Antibody variants against DNA (cytosine-5-)-methyltransferase

Target, DNA (cytosine-5-)-methyltransferase from Alphaproteobacteria: MSTDLARKLRRDATDAEMAMWRMLRASQLAGAKFRRQRPLGPYIVDFISFSHRLVIECDGGQHAGSSDDAKRDAWLACQGFRILRFWNHDILTNPEGILTTILAALGSP

Starting antibody Fv, numbered sequentially along each chain: VH: QVQLQESGPGLVKPSETLSLTCTVSGFSDDDFLIHWVRQAPGKGLEWLGVINYFDFIEYNTPFTSRLTISVDTSKNQFSLKLSSVTAADTAVYYCARSDLEGLDHWGQGTLVTVSS VL: EIVLTQSPDFQSVTPKEKVTITCRASQSVSSFLHWYQQKPDQSPKLLIKHASTLLSGIPSRFSGSGSGTDFTLTINSLEAEDAATYYCQQSFPFPYTFGQGTKLEIK

Predicted complex (target, then binder):
């Protein structure tokens, strides 16, 4: 991977996470409080709402679907969480679509 | 700083409904779950169920027909009702808090005796 | 429902000795297993979460290990104040379940 491409991918990941946080922060979506970068045993969750049982993950497309992620996801599902994954590119280029999807998830038990 | 306190009658007659309240203070309202756990005299711990401030509730399987857990968010009060009680329901009842992992804060417990 | 079986049920121990308590799950709970201490007439107290994470304020003589179905709580140098009943508890999946308990007494 070229140095320029790697630098761009890191900027896009940072930008996508910040864009997501701007949508989620201050309980502005349906009163749902999100925590970011929440430690959970050996795992770190990108965004989580306990009250609405929703996890949001930003994905750069390089994730191999590791066994640790599968264990964490299975445990969260057993606790009644839904998990939404969005490509960083989609977060940056279609924020209104991302928001619509999140609001639908927050409004649907 | 987080505090939980159980309250309710100490004596309940057989076949009636046991009703308890857990009053909680000192925490953020969306970062916790409230669990109910009981312990019969001289016996081990038995998990009854869990609730959050919204629409998430889970019950232990044997209790699904008799147990109701609820919340009054305006008072930060969580309630437990167990119907059709027998002497087997005599126990210390605890409420406890978790954040998805262990039960890290517990109330002092309240003894409920089921007797004629 | 996941059954947690502790061993031993009861142990009388001498101060300064190493104590080992085991918890076996009827099926894998990954690392979502927690340990509690309960002294007479007191509420349970969380000692260790997620198999091996010691909570703040818990003495370093306590440790936990294991994953899957086999878990261990260790007290490396028993103190008199450690006389209590110890419980394991799993949080994967619902319903949550507790082991039957292990009572430690001082000789």
């Amino acid at each position: 991977m070229s140095t320029d491409l790697a630098r761009k991918l890191r900027r896009d990941a940072t930008d996508a996470e910040m864009a997501m946080w701007r949508m989620l922060r201050a309980s502005q979506l349906a009163g749902a409080k999100f925590r970011r970068q929440r430690p959970l045993g050996p795992y770190i969750v990108d965004f989580i709402s306990f009250s609405h049982r929703l996890v949001i993950e930003c994905d750069g497309g390089q994730h191999a679907g590791s066994s640790d992620d599968a264990k964490r996801d299975a445990w969260l599902a057993c606790q009644g969480f839904r998990i939404l994954r969005f490509w960083n590119h989609d977060i940056l280029t279609n924020p209104e679509g991302i928001l619509t999807t999140i609001l639908a998830a927050l409004g649907s038990p | 700083q987080v505090q939980l306190q159980e309250s309710g009658p100490g004596l309940v007659k057989p076949s009636e409904t046991l009703s308890l309240t857990c009053t909680v203070s000192g925490f953020s309202d969306d970062d916790f779950l409230i669990h109910w756990v009981r312990q019969a005299p001289g016996k081990g711990l038995e998990w009854l169920g869990v609730i959050n401030y919204f629409d998430f509730i889970e019950y232990n399987t044997p209790f699904t027909s008799r147990l109701t857990i609820s919340v009054d968010t305006s008072k930060n009060q969580f309630s437990l009702k167990l119907s059709s009680v027998t002497a087997a329901d005599t126990a210390v009842y605890y409420c406890a808090r978790s954040d998805l992992e262990g039960l890290d804060h517990w109330g002092q417990g309240t003894l409920v005796t089921v007797s004629s | 429902e996941i059954v947690l079986t502790q061993s031993p049920d009861f142990q009388s121990v001498t101060p300064k000795e190493k104590v080992t308590i085991t918890c076996r799950a009827s099926q894998s709970v990954s690392s979502f297993l927690h340990w509690y201490q309960q002294k007479p007439d007191q509420s349970p107290k969380l000692l260790i979460k997620h198999a091996s994470t010691l909570l703040s304020g818990i003495p370093s003589r306590f440790s936990g290990s294991g994953s899957g179905t086999d878990f261990t709580l260790t007290i490396n140098s028993l103190e008199a104040e450690d006389a209590a009943t110890y419980y394991c508890q799993q949080s994967f999946p619902f319903p949550y379940t507790f082991g039957q308990g292990t009572k430690l007494e001082i000789k």

All structures and binding effects described here were computed, and none was measured.

Variant 1. The light-chain substitution F32R was expected to hurt binding greatly. In the starting design, this CDR-L1 phenylalanine lay against target Y43 and W75. With arginine, the antibody could not be placed reliably on the target. A flexible, charged side chain was probably a poor replacement for a ring between aromatic neighbours.

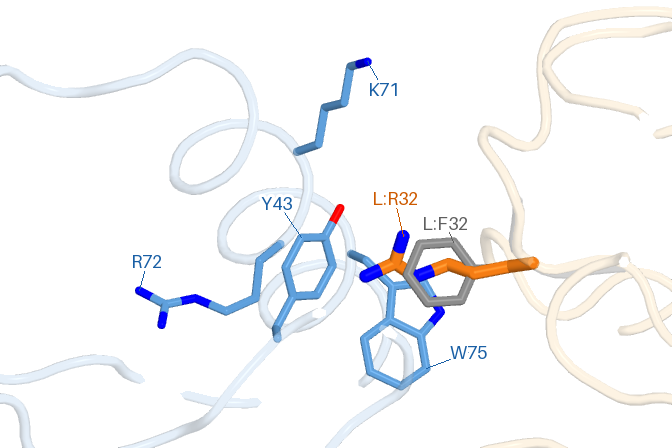
Light-chain F32R laid onto the earlier design's pose, with the old side chain in gray, the new one in orange and target Y43, K71, R72 and W75 in blue. Each close-up shows one of several predicted models, with close polar atoms joined by dashes; some don't hold up in repeat predictions, and the text doesn't count them.

Variant 2. Heavy-chain D99S, in CDR-H3, had a strongly negative predicted effect. The aspartate had formed a salt bridge with target R38, and the serine variant gave no dependable model of the complex. Serine is shorter and uncharged, so the loss of that charge pairing was the likely cause.

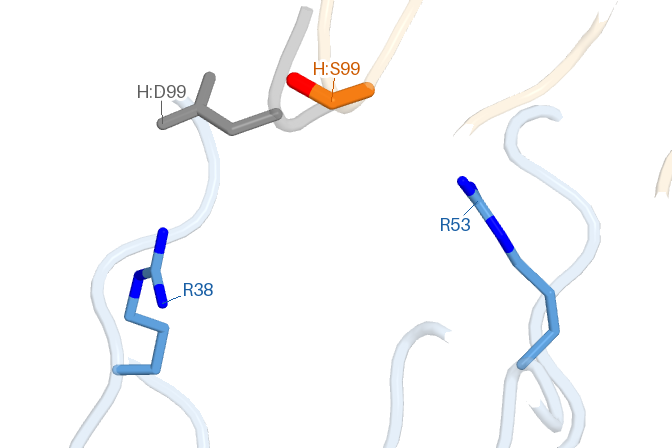
Heavy-chain D99S, shown with target R38 and R53.

Variant 3. For light-chain F32L, the predicted effect was large and negative. Leucine kept the position hydrophobic, but the binding orientation became uncertain. Together with the arginine result, this suggested that target Y43 and W75 needed the broad, flat face of a ring, and that hydrophobicity alone was insufficient.

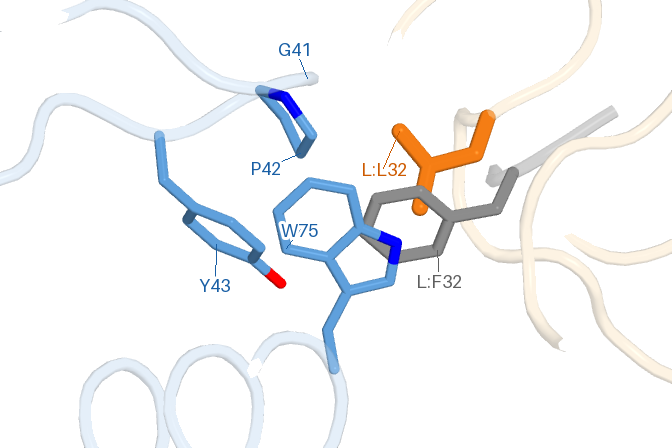
Light-chain F32L, shown with target G41, P42, Y43 and W75.

Variant 4. Heavy-chain D55G was expected to help, and this variant became the best design so far. Neither residue at this CDR-H2 position touched the target consistently, and neighbouring heavy-chain F56 lost its contact with target Q79, so the contacts did not explain the gain. Glycine may have allowed the loop a more comfortable backbone shape.

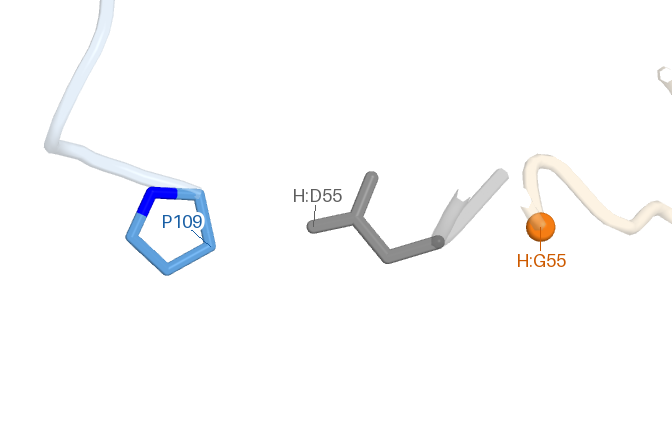
Heavy-chain D55G, shown with target P109.

Variant 5. Added to the design carrying heavy-chain G55, heavy-chain D29E was expected to make little difference and was not kept. The CDR-H1 aspartate had only grazed target R35, whereas the longer glutamate rested against it and formed salt bridges with target K33 and R35. The cost of desolvating and ordering a flexible side chain may have cancelled their benefit.

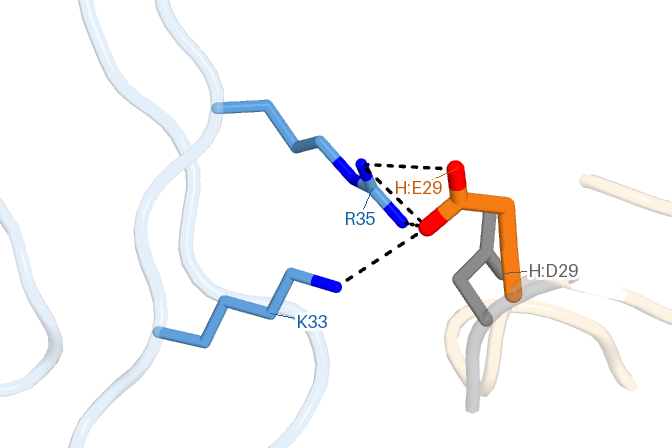
Heavy-chain D29E, shown with target K33 and R35.

Variant 6. Heavy-chain D99S, now in the presence of heavy-chain G55, was again expected to hurt severely. The substitution removed the charged partner of target R38, and no trustworthy arrangement of the complex emerged. The improvement in CDR-H2 apparently could not compensate for losing this salt bridge.

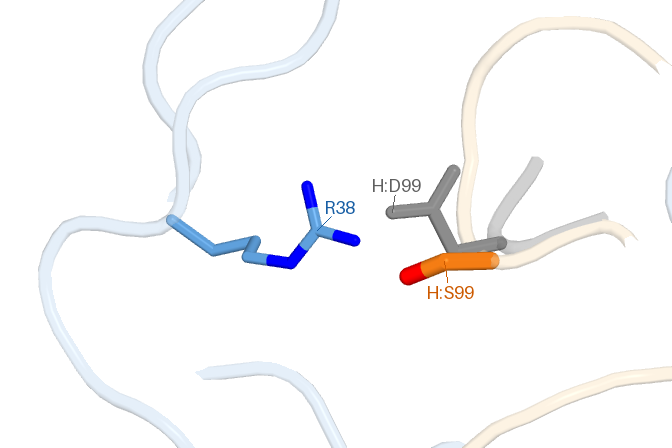
Heavy-chain D99S laid onto the earlier design's pose, with target R38.

Variant 7. The predicted effect of light-chain S30R was strongly negative. This CDR-L1 serine had made no lasting contact with the target, and the variant could not be positioned with confidence, leaving no explanation in the contacts. Crowding by the bulky arginine, or repulsion from target K71, was a possibility.

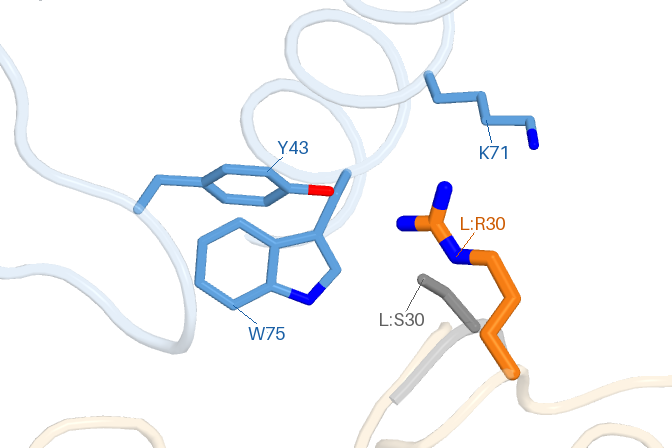
Light-chain S30R, shown with target Y43, K71 and W75.

Variant 8. Heavy-chain F56Q, in CDR-H2, was expected to hurt greatly. The phenylalanine had leaned on target R53; glutamine kept that contact and added a hydrogen bond through its backbone. However, the antibody shifted. Heavy-chain L100 reached target Q79, while light-chain H50 left target P42 and light-chain F92 left target A74 and C78. The ring probably helped to seat the whole antibody.

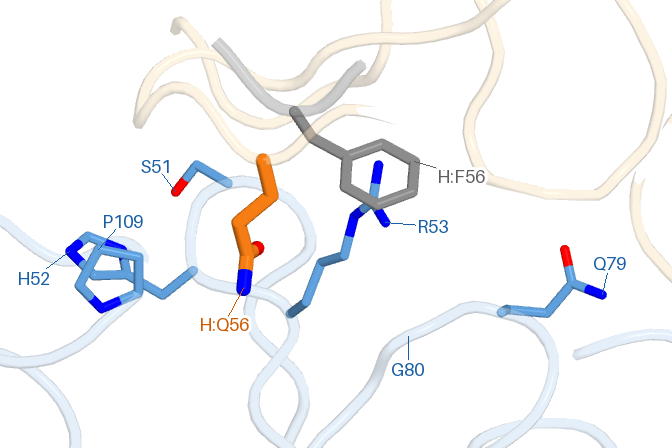
Heavy-chain F56Q, shown with target residues including S51, H52, R53 and Q79.

Variant 9. Light-chain F92Y had a roughly neutral predicted effect and was not carried forward. The CDR-L3 phenylalanine had covered the helical target residues A74, W75 and C78, with its backbone hydrogen-bonded to target Q79. Tyrosine kept only the W75 packing and the Q79 bond, which suggested that these mattered most at this position.

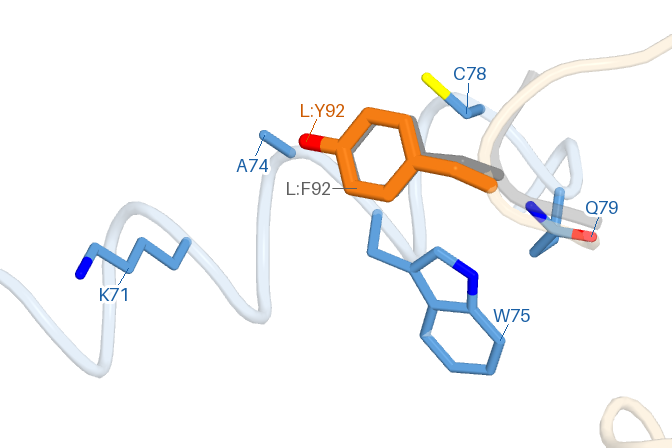
Light-chain F92Y, shown with target K71, A74, W75, C78 and Q79.

Variant 10. A large negative effect was predicted for heavy-chain F54S, in CDR-H2. Serine preserved the phenylalanine's contact with target S51 and added a hydrogen bond to its backbone. Elsewhere, heavy-chain E101 replaced heavy-chain L100 against target L40, and light-chain F92 lost target A74 and C78. A small, neutral side chain apparently offered too little to make up for the ring and the disturbed packing.

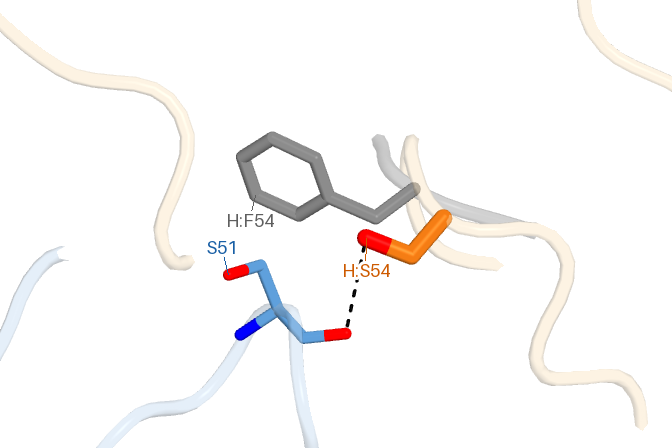
Heavy-chain F54S, shown with target S51.

Variant 11. Light-chain F92N was expected to hurt severely. Asparagine still touched target W75, but lost the packing against target A74 and C78 and the backbone hydrogen bond to target Q79. Since tyrosine had given up A74 and C78 at little cost, the missing aromatic ring or the lost Q79 bond was the more likely cause.

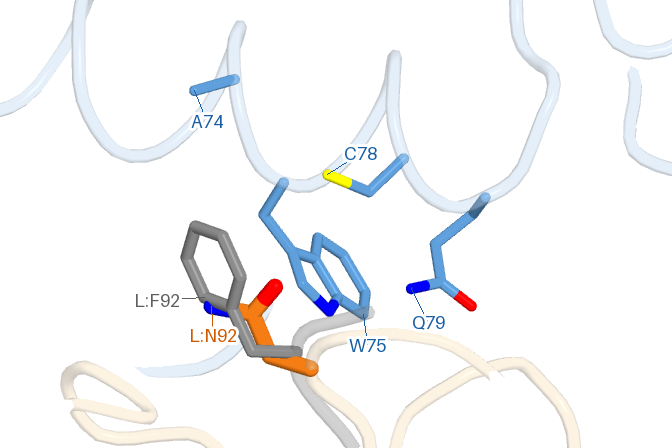
Light-chain F92N, shown with target A74, W75, C78 and Q79.

Variant 12. The predicted effect of heavy-chain L33F was positive, and it joined D55G in the best design so far. The CDR-H1 leucine had no consistent target contact, whereas phenylalanine reached target L40 and F50, probably filling a hydrophobic gap. Heavy-chain D31 gained packing and a backbone hydrogen bond with target R38 while leaving target F50. Heavy-chain F54 moved from packing against target S51 to target K33, and heavy-chain L100 lost target F81.

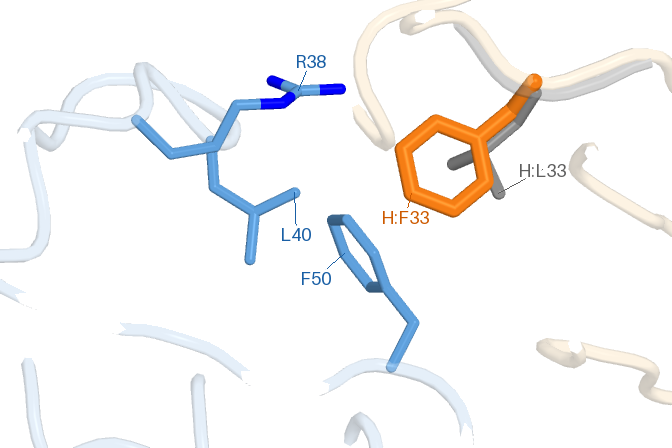
Heavy-chain L33F, with the old binder laid onto the new pose and target R38, L40 and F50 drawn.

Variant 13. Against this new background, heavy-chain F33S was expected to hurt greatly. It removed the ring that had met target L40 and F50, and the complex was no longer reliably modelled. Serine was presumably too small and polar to cover that hydrophobic surface.

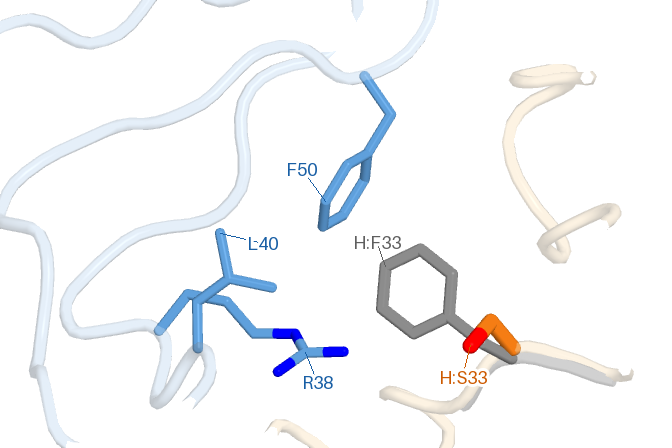
Heavy-chain F33S laid onto the earlier design's pose, with target R38, L40 and F50.

Variant 14. Heavy-chain F33I also had a strongly negative predicted effect, and its placement on the target was uncertain. Isoleucine is hydrophobic but branches close to the backbone. Like the original leucine, it probably lacked the reach and flat shape that let phenylalanine meet target L40 and F50.

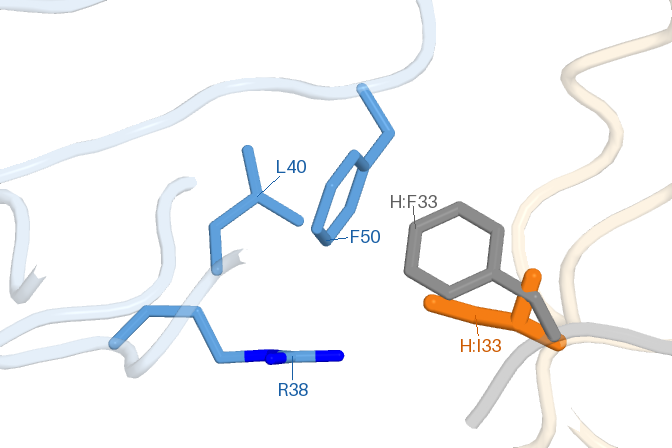
Heavy-chain F33I laid onto the earlier design's pose, with target R38, L40 and F50.

Variant 15. With heavy-chain E58Y, the predicted effect was large and negative. The CDR-H2 glutamate had lain alongside target R53 and formed a salt bridge with it. The tyrosine variant yielded no convincing bound structure. Although aromatic rings can stack on arginine, this position seemed to depend on the negative charge.

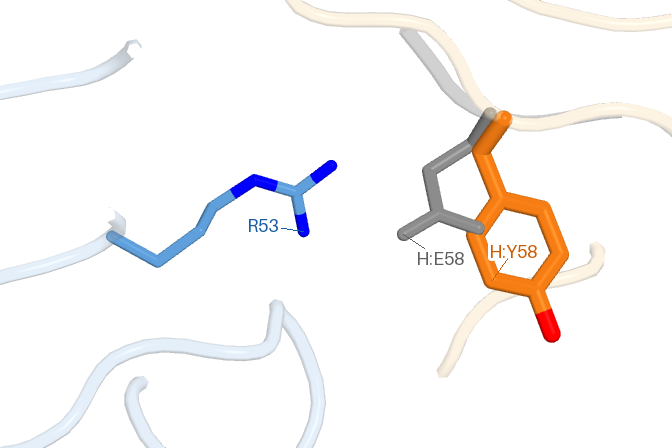
Heavy-chain E58Y laid onto the earlier design's pose, with target R53.

Variant 16. Heavy-chain L100I, in CDR-H3, was expected to hurt severely. Isoleucine retained the leucine's contacts with target L40 and W75 and added Q79, and other gains included a salt bridge from heavy-chain D30 to target R35. However, heavy-chain F33 lost target L40, heavy-chain F56 lost target F50, and the backbone hydrogen bond between heavy-chain F54 and target S51 disappeared. Moving the side chain's branch point may have disrupted the surrounding fit.

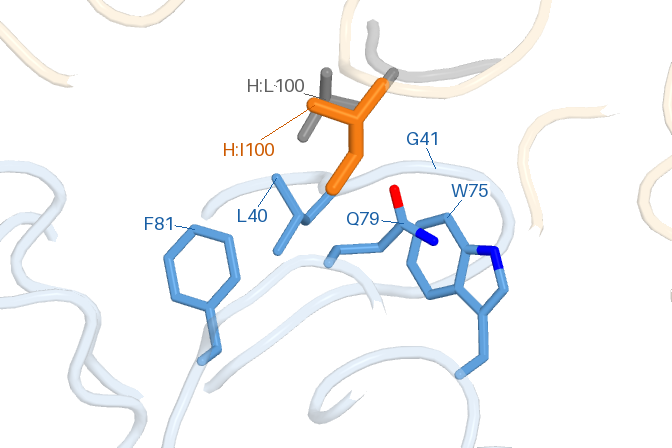
Heavy-chain L100I, shown with target L40, G41, W75, Q79 and F81.

Variant 17. Heavy-chain F54D was expected to help and was carried into the best design so far. The phenylalanine had rested against target K33, R35 and F50, with a backbone hydrogen bond to target S51. Aspartate gave up that bond, kept the K33 and F50 packing, and formed salt bridges with K33 and R35. Hydrogen bonds also appeared from the heavy-chain D30 backbone to target R35, light-chain S31 to target K71, and the light-chain S91 backbone to target Q79. Charge pairing probably supplied what serine could not, although serine had been tried before heavy-chain L33F was present.

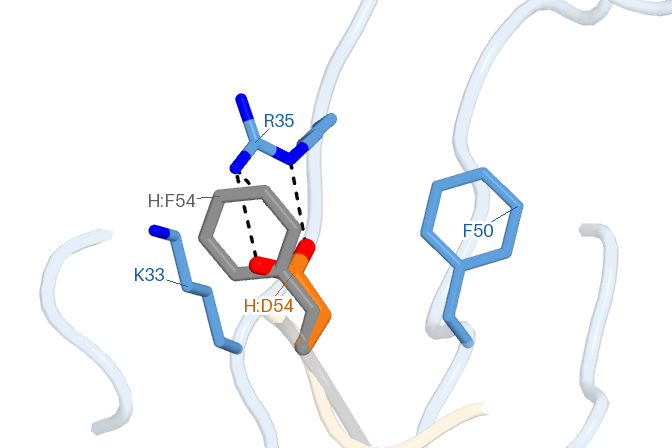
Heavy-chain F54D, shown with target K33, R35 and F50.

Variant 18. Heavy-chain F33Y had a negative predicted effect, so phenylalanine stayed. Tyrosine held on to target F50 but lost target L40. Heavy-chain D54 gained a salt bridge with target R38, while target R35 lost its hydrogen bond with heavy-chain D30 and its packing and salt bridge with heavy-chain D31. Accommodating the hydroxyl group may have displaced the ring and its loop.

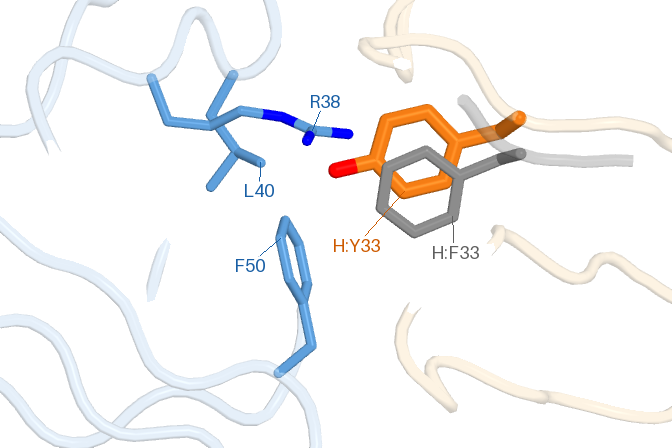
Heavy-chain F33Y, shown with target R38, L40 and F50.

The best design overall was variant 17, which carried heavy-chain L33F, F54D and D55G with an unchanged light chain. Its predicted binding was far better than that of the starting design, and its interface was modelled with confidence.

Final sequence: VH: QVQLQESGPGLVKPSETLSLTCTVSGFSDDDFFIHWVRQAPGKGLEWLGVINYDGFIEYNTPFTSRLTISVDTSKNQFSLKLSSVTAADTAVYYCARSDLEGLDHWGQGTLVTVSS VL: EIVLTQSPDFQSVTPKEKVTITCRASQSVSSFLHWYQQKPDQSPKLLIKHASTLLSGIPSRFSGSGSGTDFTLTINSLEAEDAATYYCQQSFPFPYTFGQGTKLEIK

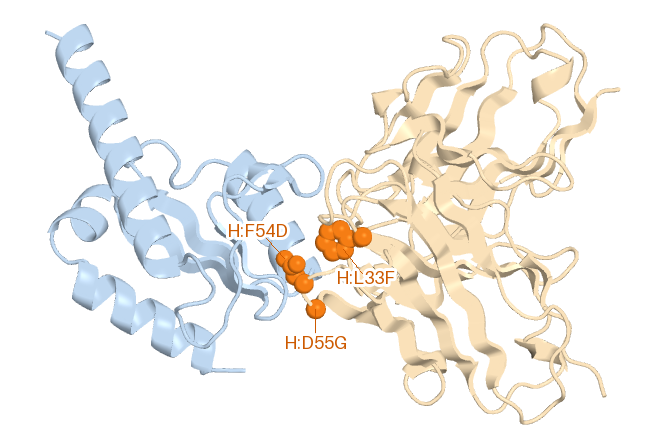
The whole final complex, with the target in pale blue, the binder in pale orange and the side chains that differ from the start as orange spheres.

The predictions favored a binder with closely fitted hydrophobic side chains. Heavy-chain F33 covered target L40 and F50, heavy-chain L100 lay against target L40 and W75, and heavy-chain F56 met target F50, R53 and F81. Light-chain F32 sat against target P42, Y43 and W75, and light-chain position 92 called for an aromatic ring on target W75, with phenylalanine and tyrosine about equal. Light-chain S91, F94 and Y96 also engaged target Q79, but were not varied.

The predictions also favored acidic residues facing the target's basic side chains: heavy-chain D99 for target R38, heavy-chain E58 for target R53, and heavy-chain D54 for target K33 and R35. Heavy-chain D31, which was not varied, paired with target R35 and R38. Further salt bridges from heavy-chain position 29 brought no clear benefit, and glycine was preferred to aspartate at heavy-chain position 55.

The changes to avoid, as modelled, were removing the charge of heavy-chain D99 or E58, placing arginine at light-chain position 30, and giving up the rings at heavy-chain positions 33 and 56 or light-chain positions 32 and 92. Near target L40, even the conservative heavy-chain substitutions L100I and F33Y were expected to hurt, so the predictions favored keeping the exact shapes of leucine and phenylalanine there.